# Editing a minibinder for a mycobacterial steroid dehydrogenase

The target is 3 beta-hydroxysteroid dehydrogenase/Delta 5-->4-isomerase from Mycolicibacterium chubuense.

Target sequence: MGDASLTTELGRVLVTGGSGFVGANLVTTLLDRGLEVRSFDRAPSPLSAHPRLETVEGDITDPEVVARAVAGIDTVIHTAAIIDLMGGASVTEEYRRRSFAVNVTGTENLVRAAQAAGVQRFVYTASNRFSNKDGLLAALGRGTTRRRGPSAPAS

Starting binder, the first parent: QPRLPVDLRKVSEHTIVYRIGGIEVIDIFDSPEEAARNFEELKKLFGVDAEPEYSPELLISRIIGRVLRENQ

A model of the two together, with the target as the first chain:
């Protein structure tokens, strides 16, 4: 017997970053509440098989895999923002820049796929250092100002 | 420069909700201060006026907040 209010609120749920520490705990919590959950991550899921759990392994920068991950989903919970970058004092500036670009591109792919699939609800669960607004606006806002920063090299 | 209509609301000290492109977006923050800052930034970004309209009905915000706090 699940949580009827939560099931009505969320429907079928996709958790991105579902193999990570936070994502796996969220997936477990939602399954315990009776929801149908799809977990999407580059890494294999650490969770045991469950009748209401589906896993999709893939890279969020691959639009075709992302489109498959969002198919049939009512709510996306995006936890895939890579927070370890903030804790790694020894990581290079180049690594940080590449990771930031991937996360923004990944969010854009996800939002575009969610819109195309008729997803009704998009939940952000992390501080938005990787700016859910940048990826969201790229997908939905369609601004022509995407060239606004090429003259600022290596910012 | 056309932007899609938005329906921006701050529904709790930790949660902002807006609708854009047919999708309801729920931003859940770790602290009330961060949420308040982001609400002002979103009002400016979207060019809208909005006041907080608190609602106790977002169960997902409570669940996610608990998961985040318990995993430090």
């Amino acid at each position: 017997m699940g949580d009827a209010s939560l099931t009505t609120e969320l429907g079928r749920v996709l958790v991105t970053g579902g193999s990570g520490f936070v994502g796996a705990n969220l997936v477990t919590t939602l399954l315990d509440r009776g929801l149908e959950v799809r977990s999407f991550d580059r890494a294999p899921s650490p969770l045991s098989a469950h009748p209401r759990l589906e896993t999709v392994e893939g890279d969020i920068t691959d639009p075709e895999v992302v489109a498959r991950a969002v198919a049939g989903i009512d709510t996306v919970i995006h936890t895939a923002a890579i927070i370890d970058l903030m804790g790694g004092a020894s990581v290079t500036e180049e690594y940080r820049r590449r990771s930031f670009a991937v996360n923004v591109t990944g969010t854009e792919n996800l939002v575009r796929a969610a819109q195309a699939a008729g997803v009704q609800r998009f939940v952000y669960t992390a501080s938005n250092r990787f700016s859910n607004k940048d990826g969201l606006l790229a997908a939905l806002g369609r601004g022509t100002t995407r060239r606004r920063g090429p003259s600022a090299p290596a910012s | 420069q056309p932007r899609l209509p938005v329906d921006l609301r701050k529904v709790s000290e930790h949660t902002i909700v807006y609708r854009i492109g047919g999708i309801e977006v729920i931003d859940i923050f770790d602290s009330p201060e961060e949420a308040a800052r982001n609400f002002e930034e979103l009002k400016k970004l979207f060019g809208v006026d909005a006041e907080p309209e608190y609602s106790p009905e977002l169960l997902i915000s409570r669940i996610i907040g608990r998961v985040l706090r318990e995993n430090q």

Every structure and outcome here is a computer prediction, untested by experiment.

## 1. D49E+L59S+I64P

In the binder's second helix, Leu59 touches target Ser5 and Leu6, and Ile64 touches target Leu26 and Thr125; loop residue Asp49 has no steady contact. True or false: this variant and the parent bind about equally?

False: predicted binding is far worse, with no reliable placement on the target. Proline may disrupt the helix, though the edits cannot be separated.

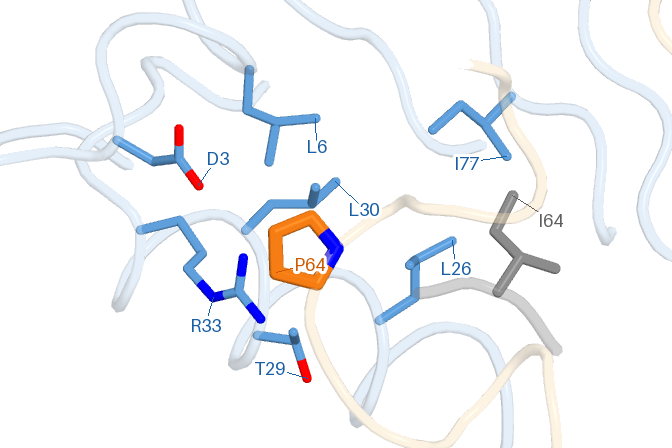
I64P overlaid on the parent's pose near target Leu26 and Ile77, with the old side chain gray, the new one orange and target residues blue. Only one of the repeated predictions is pictured each time, with dashes for its possible hydrogen bonds; the text counts only contacts that most of the models share.

## 2. E24F

Glu24, in the binder's third strand, pairs its backbone with target Gln120 and Phe122 and forms a salt bridge with Arg121. Is the variant a stronger or weaker binder?

Much weaker, the prediction says, and no convincing complex forms. Phenylalanine cannot make that salt bridge, a likely reason.

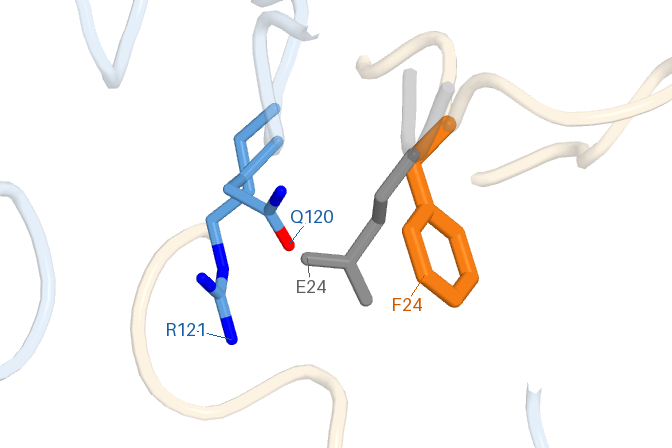
E24F beside target Gln120 and Arg121.

## 3. Y18T+I23L

On neighboring binder strands, Tyr18 rests on target Leu136, and Ile23 on target Gln115, Arg121 and Phe122. Do these edits improve binding?

No, predicted binding stays about the same, and the parent is kept. Thr18 has no steady contact, while Leu23 retains target Phe122. That hydrophobic contact may be enough.

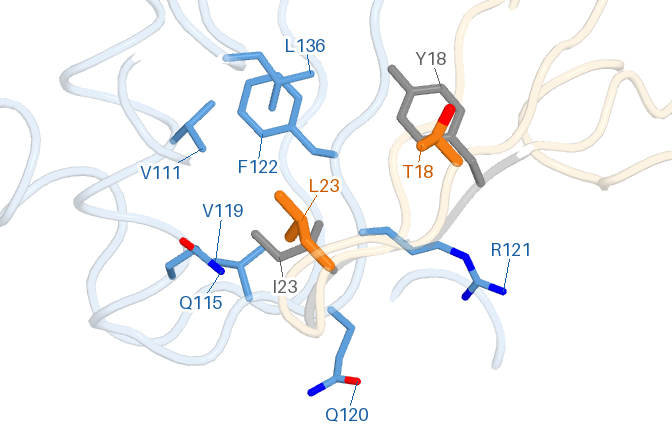
Y18T+I23L with target Gln115, Phe122 and Leu136.

## 4. I23E

This edit puts an acid where binder Ile23 meets target Gln115, Arg121 and Phe122. Might it weaken binding?

Yes, sharply in the prediction, which finds no dependable binding position. Partly burying a charge beside target Phe122 is probably costly.

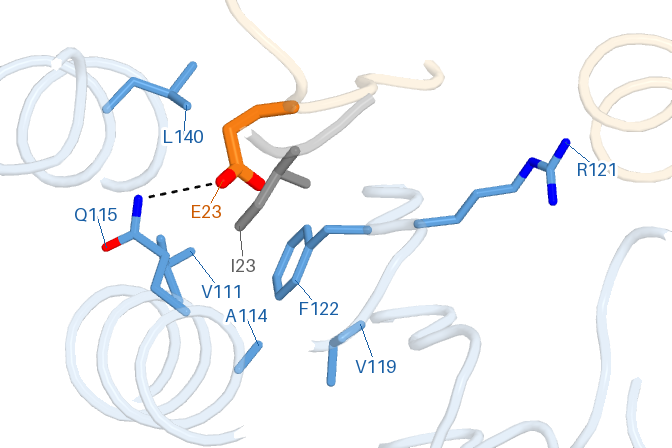
I23E among target Gln115, Arg121 and Phe122.

## 5. I20K

Ile20, in the binder's second strand, lies against target Leu140. Is it true that lysine leaves binding about equal?

No, the variant is predicted to bind better and becomes the parent. Lys20 still touches target Leu140, although binder Tyr18 and Val25 lose their packing. Lysine's long stem can pack while its charged tip stays in water, but the contacts do not explain the gain.

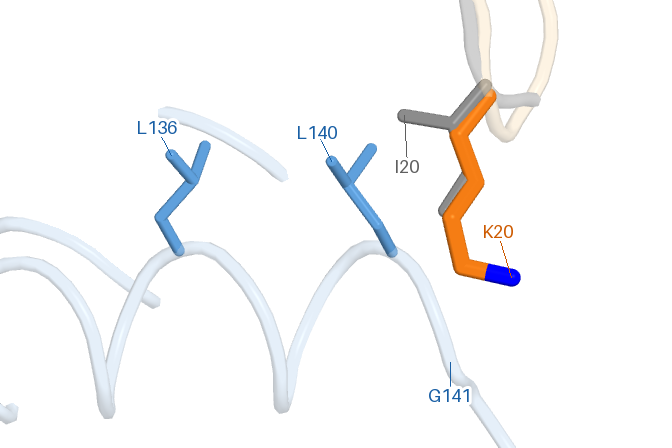
I20K near target Leu136, Leu140 and Gly141.

## 6. E24F

With Lys20 in place, binder Glu24 still pairs with target Gln120 and Phe122 and bridges to Arg121. Is phenylalanine stronger or weaker in this setting?

Predicted binding is again far weaker, with no trustworthy pose. The repeat suggests that the acidic side chain matters alongside the backbone pairing.

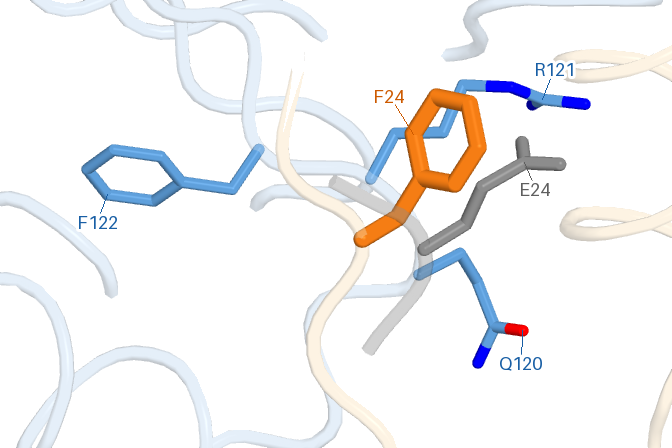
E24F overlaid on the parent's pose beside target Gln120, Arg121 and Phe122.

## 7. R37Y+L45E

In the binder's first helix, Arg37 has no steady contact and Leu45 leans on target Leu137. Does this pair help?

Yes, predicted binding rises, and both edits carry forward. Tyr37 makes no lasting contact, Glu45 grazes target Arg142, and binder Tyr18 gains target Leu140. An acid may suit the nearby arginine, but neither edit is tested alone.

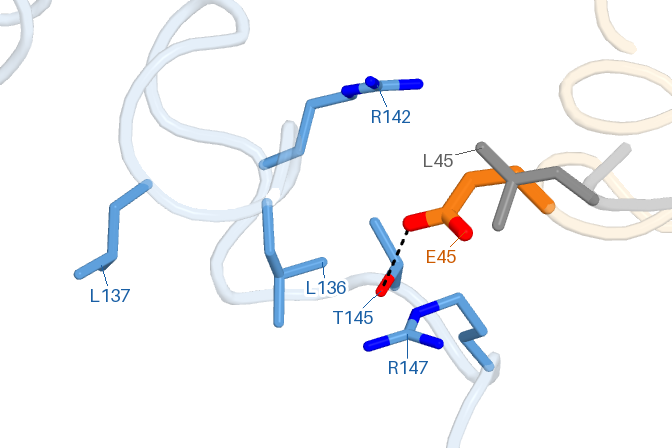
L45E near target Leu137 and Arg142.

## 8. D27E+S55I+L59K

Binder Asp27, on the third strand, touches target Tyr124; Leu59 touches target Ser5 and Leu6; loop residue Ser55 has no regular partner. Would these edits make a weaker binder?

A stronger one, in fact, by prediction, and it becomes the parent. Glu27 keeps target Tyr124, Lys59 keeps target Leu6 and hydrogen-bonds to Ser5, and Ile55 remains unengaged. Target Ala126 gains a backbone bond from binder Ile28 and packing from Phe29, while binder Ile64 loses target Thr125. The longer strand pairing may explain the combined gain.

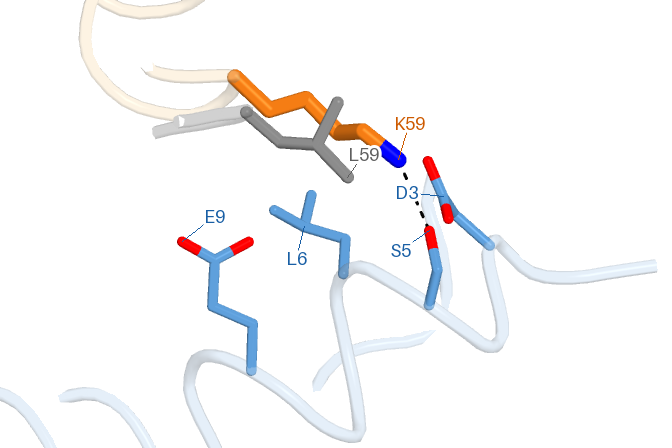
L59K with target Asp3, Ser5, Leu6 and Glu9.

## 9. G22D+I26F+E45V

Binder Ile26 packs against target Arg121 and Val123 while pairing with the target strand. Loop residue Gly22 brushes target Val119, and Glu45 now rests on target Leu137. True or false: binding stays level?

False: it is predicted to fall steeply. Phe26 keeps the same partners, Asp22 skims target Val119 and Gln120, and Val45 adds a backbone bond to target Arg142. However, binder Gly21 loses its bond to target Gln115, perhaps because the loop needs Gly22's flexibility.

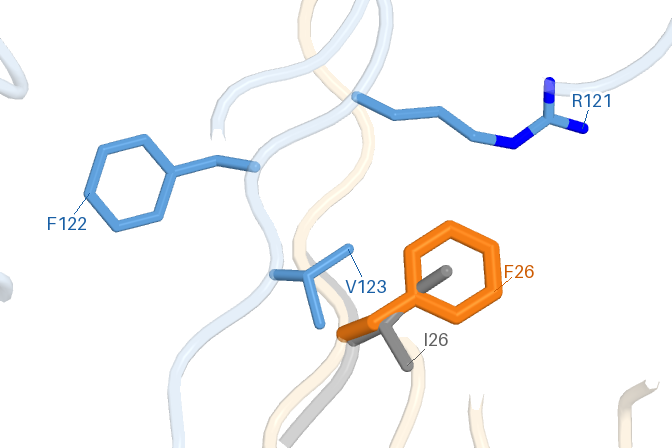
I26F against target Arg121, Phe122 and Val123.

## 10. I26F+E27K+I60V

Binder Ile26 covers target Arg121 and Val123, Glu27 meets target Tyr124, and Ile60, in the second helix, reaches target Leu10 and Ile77. Stronger or weaker after the edits?

Far weaker, as modelled. Phe26 holds its contacts and Lys27 adds target Leu136, but the shorter Val60 loses target Ile77. Binder Asn38 also loses its bond to target Lys133. Reduced packing or a positive charge near Lys133 could contribute.

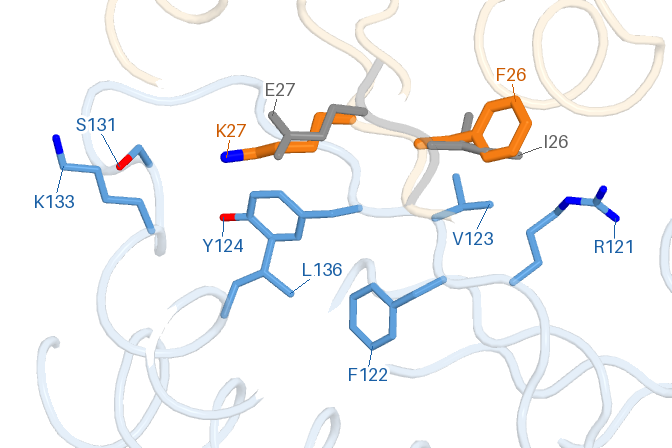
I26F+E27K with target Val123, Tyr124, Lys133 and Leu136.

## 11. E34P+I63Y+N71Q

In the binder's helices, Glu34 grazes target Ala126 and Asn128, Ile63 meets target Leu6 and Arg33, and Asn71 touches target Phe21 and hydrogen-bonds to Asn25. Does binding improve?

No, it is predicted to be much worse. Pro34 has no steady contact, Tyr63 moves to target Thr29, and Gln71 to target Val22. Contacts with target Arg142 appear, but packing on its Leu137 and Ile77 disappears, suggesting both helices sit less well.

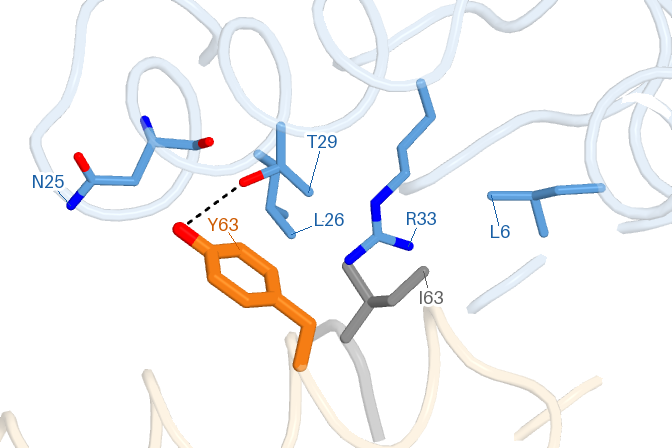
I63Y near target Leu6, Thr29 and Arg33.

## 12. Y18E+I28M+I64S

Binder Tyr18, Ile28 and Ile64 rest on target Leu140, Val123 and Leu26, respectively, and Ile28 also pairs with the target backbone. Could replacing them weaken binding?

Yes, greatly, according to the prediction, and the binder's placement becomes uncertain. Putting polar side chains against two leucines is a plausible cause.

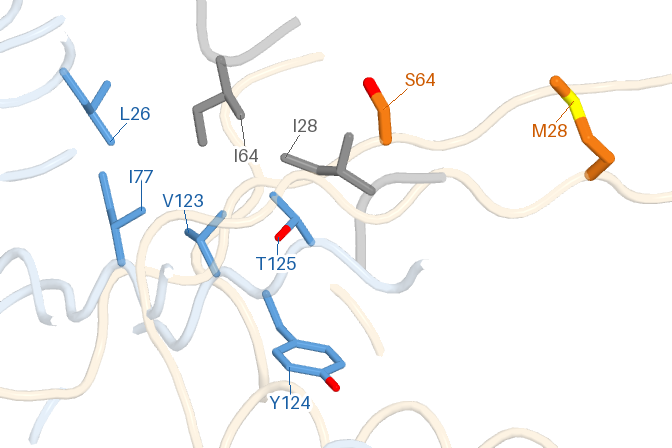
I28M+I64S overlaid on the parent's pose near target Leu26 and Val123.

## 13. I23R

Binder Ile23 currently nestles against target Val119, Arg121 and Phe122. Is it true that arginine serves about equally well?

No, computed binding is far worse. Arg23 touches target Gln115 and Gln120 instead, and the binder shifts, gaining target Arg142 and Ser127 but losing packing on Leu140 and the backbone bond to Gln115. As with glutamate, charge seems poorly suited here.

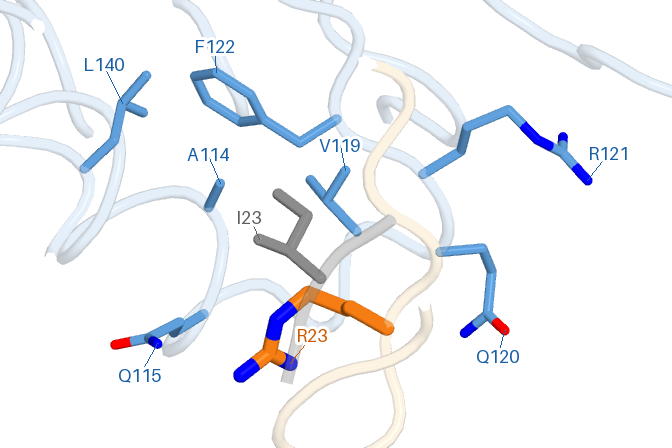
I23R among target Gln115, Gln120 and Phe122.

## 14. I26M+E27R+K59P

Binder Ile26 contacts target Arg121 and Val123, Glu27 contacts target Tyr124, and Lys59 holds target Ser5 and Leu6. Is this variant stronger or weaker?

It is expected to be much weaker. Met26 loses target Arg121, Arg27 keeps target Tyr124, and Pro59 only brushes target Leu6 and Glu9. Despite new packing elsewhere, binder Asn38 again loses target Lys133. The charge reversal and the helical proline are both suspects.

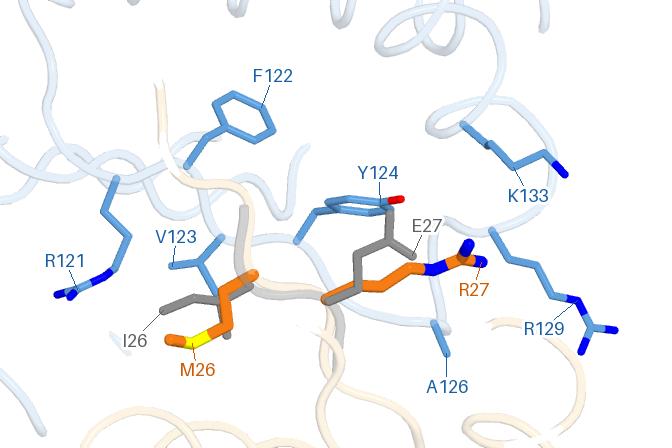
I26M+E27R with target Arg121, Val123, Tyr124 and Lys133.

## 15. I23F+I63T+V67I

Binder Ile23 meets target Val119, Arg121 and Phe122; Ile63 meets target Leu6 and Arg33; Val67 meets target Asn25 and Leu26. Do the edits help?

No, predicted binding drops a long way. Phe23 reaches a wider patch and Ile67 adds target Thr29, but Thr63 loses target Leu6 and Glu45 loses target Leu137. Lost helix packing may outweigh the additions, or phenylalanine may be too bulky.

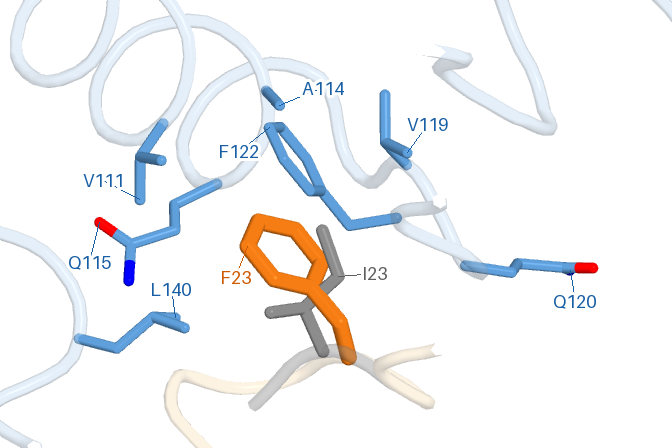
I23F among target Val111, Ala114, Phe122 and Leu140.

## 16. A50S+R62E+G65L

Binder Ala50 sits in a loop, and Arg62 and Gly65 in the second helix; none steadily touches the target. Might changing them weaken binding?

On the contrary, predicted binding is stronger, and this becomes the parent. The new residues make no steady contacts either, so contacts offer no explanation. Leucine favors helices more than glycine does, which might stabilize the binder.

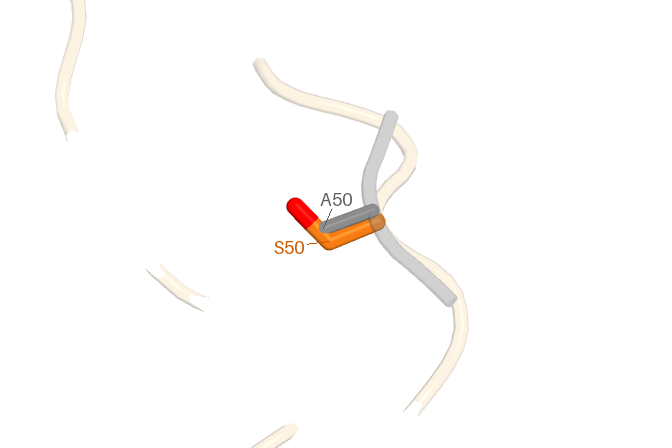
A50S, with no target residue close enough to draw.

## 17. K20L+I23R+E45I

Binder Lys20 now touches target Leu140 and hydrogen-bonds to its backbone, Ile23 fills the patch around target Val119 and Phe122, and Glu45 meets target Leu137. True or false: binding is about unchanged?

False: it is predicted to be worse, so the parent stays. Leu20 keeps its packing without the hydrogen bond, and Ile45 keeps target Leu137. Arg23 touches target Gln115 and Phe122 and bonds to Val119's backbone, but binder Gly21 loses target Gln115, and Tyr18 and Val25 lose target Leu140. Arginine may again unsettle this corner.

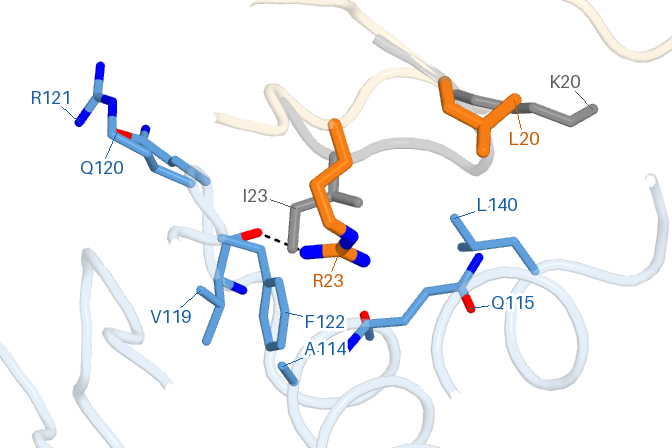
K20L+I23R near target Gln115, Val119, Phe122 and Leu140.

## What this target wants

The best design is variant 16, predicted to bind far better than the start, with a confidently modelled interface. It carries I20K+D27E+R37Y+L45E+A50S+S55I+L59K+R62E+G65L.

Final sequence: QPRLPVDLRKVSEHTIVYRKGGIEVIEIFDSPEEAAYNFEELKKEFGVDSEPEYIPELKISEIILRVLRENQ

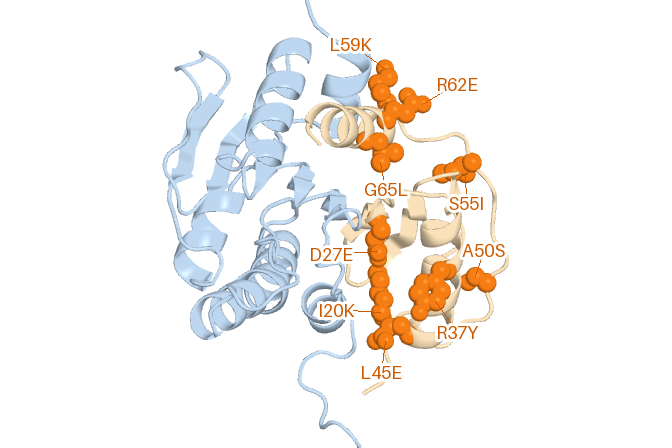
The final complex, with the target pale blue, the binder pale orange and side chains that differ from the start as orange spheres.

The predictions favor a binder strand whose positions 24, 26 and 28 pair with the target backbone from Gln120 to Ala126. Single edits give the clearest lessons: keep Glu24 opposite target Arg121, and keep position 23 hydrophobic beside target Phe122. Isoleucine suits that spot, and leucine appears tolerated.

The binder's second helix supplies aliphatic packing, with Ile60, Ile63, Ile64, Val67 and Leu68 covering target Leu6, Leu10, Val22, Leu26 and Ile77. From the first helix, Glu45 and Phe46 cover target Leu137. Around these, the final model favors polar partners: Lys20 for target Leu140's backbone, Glu27 and Asn38 for target Lys133, Lys59 for target Asp3, and Asn71 for target Asn25.

The predictions disfavor charge at binder position 23 and phenylalanine at 24. Less certainly, since these edits come only in combinations, they also argue against helical prolines, replacing Ile26, positive charge at 27, and smaller or more polar residues on the second helix's hydrophobic face.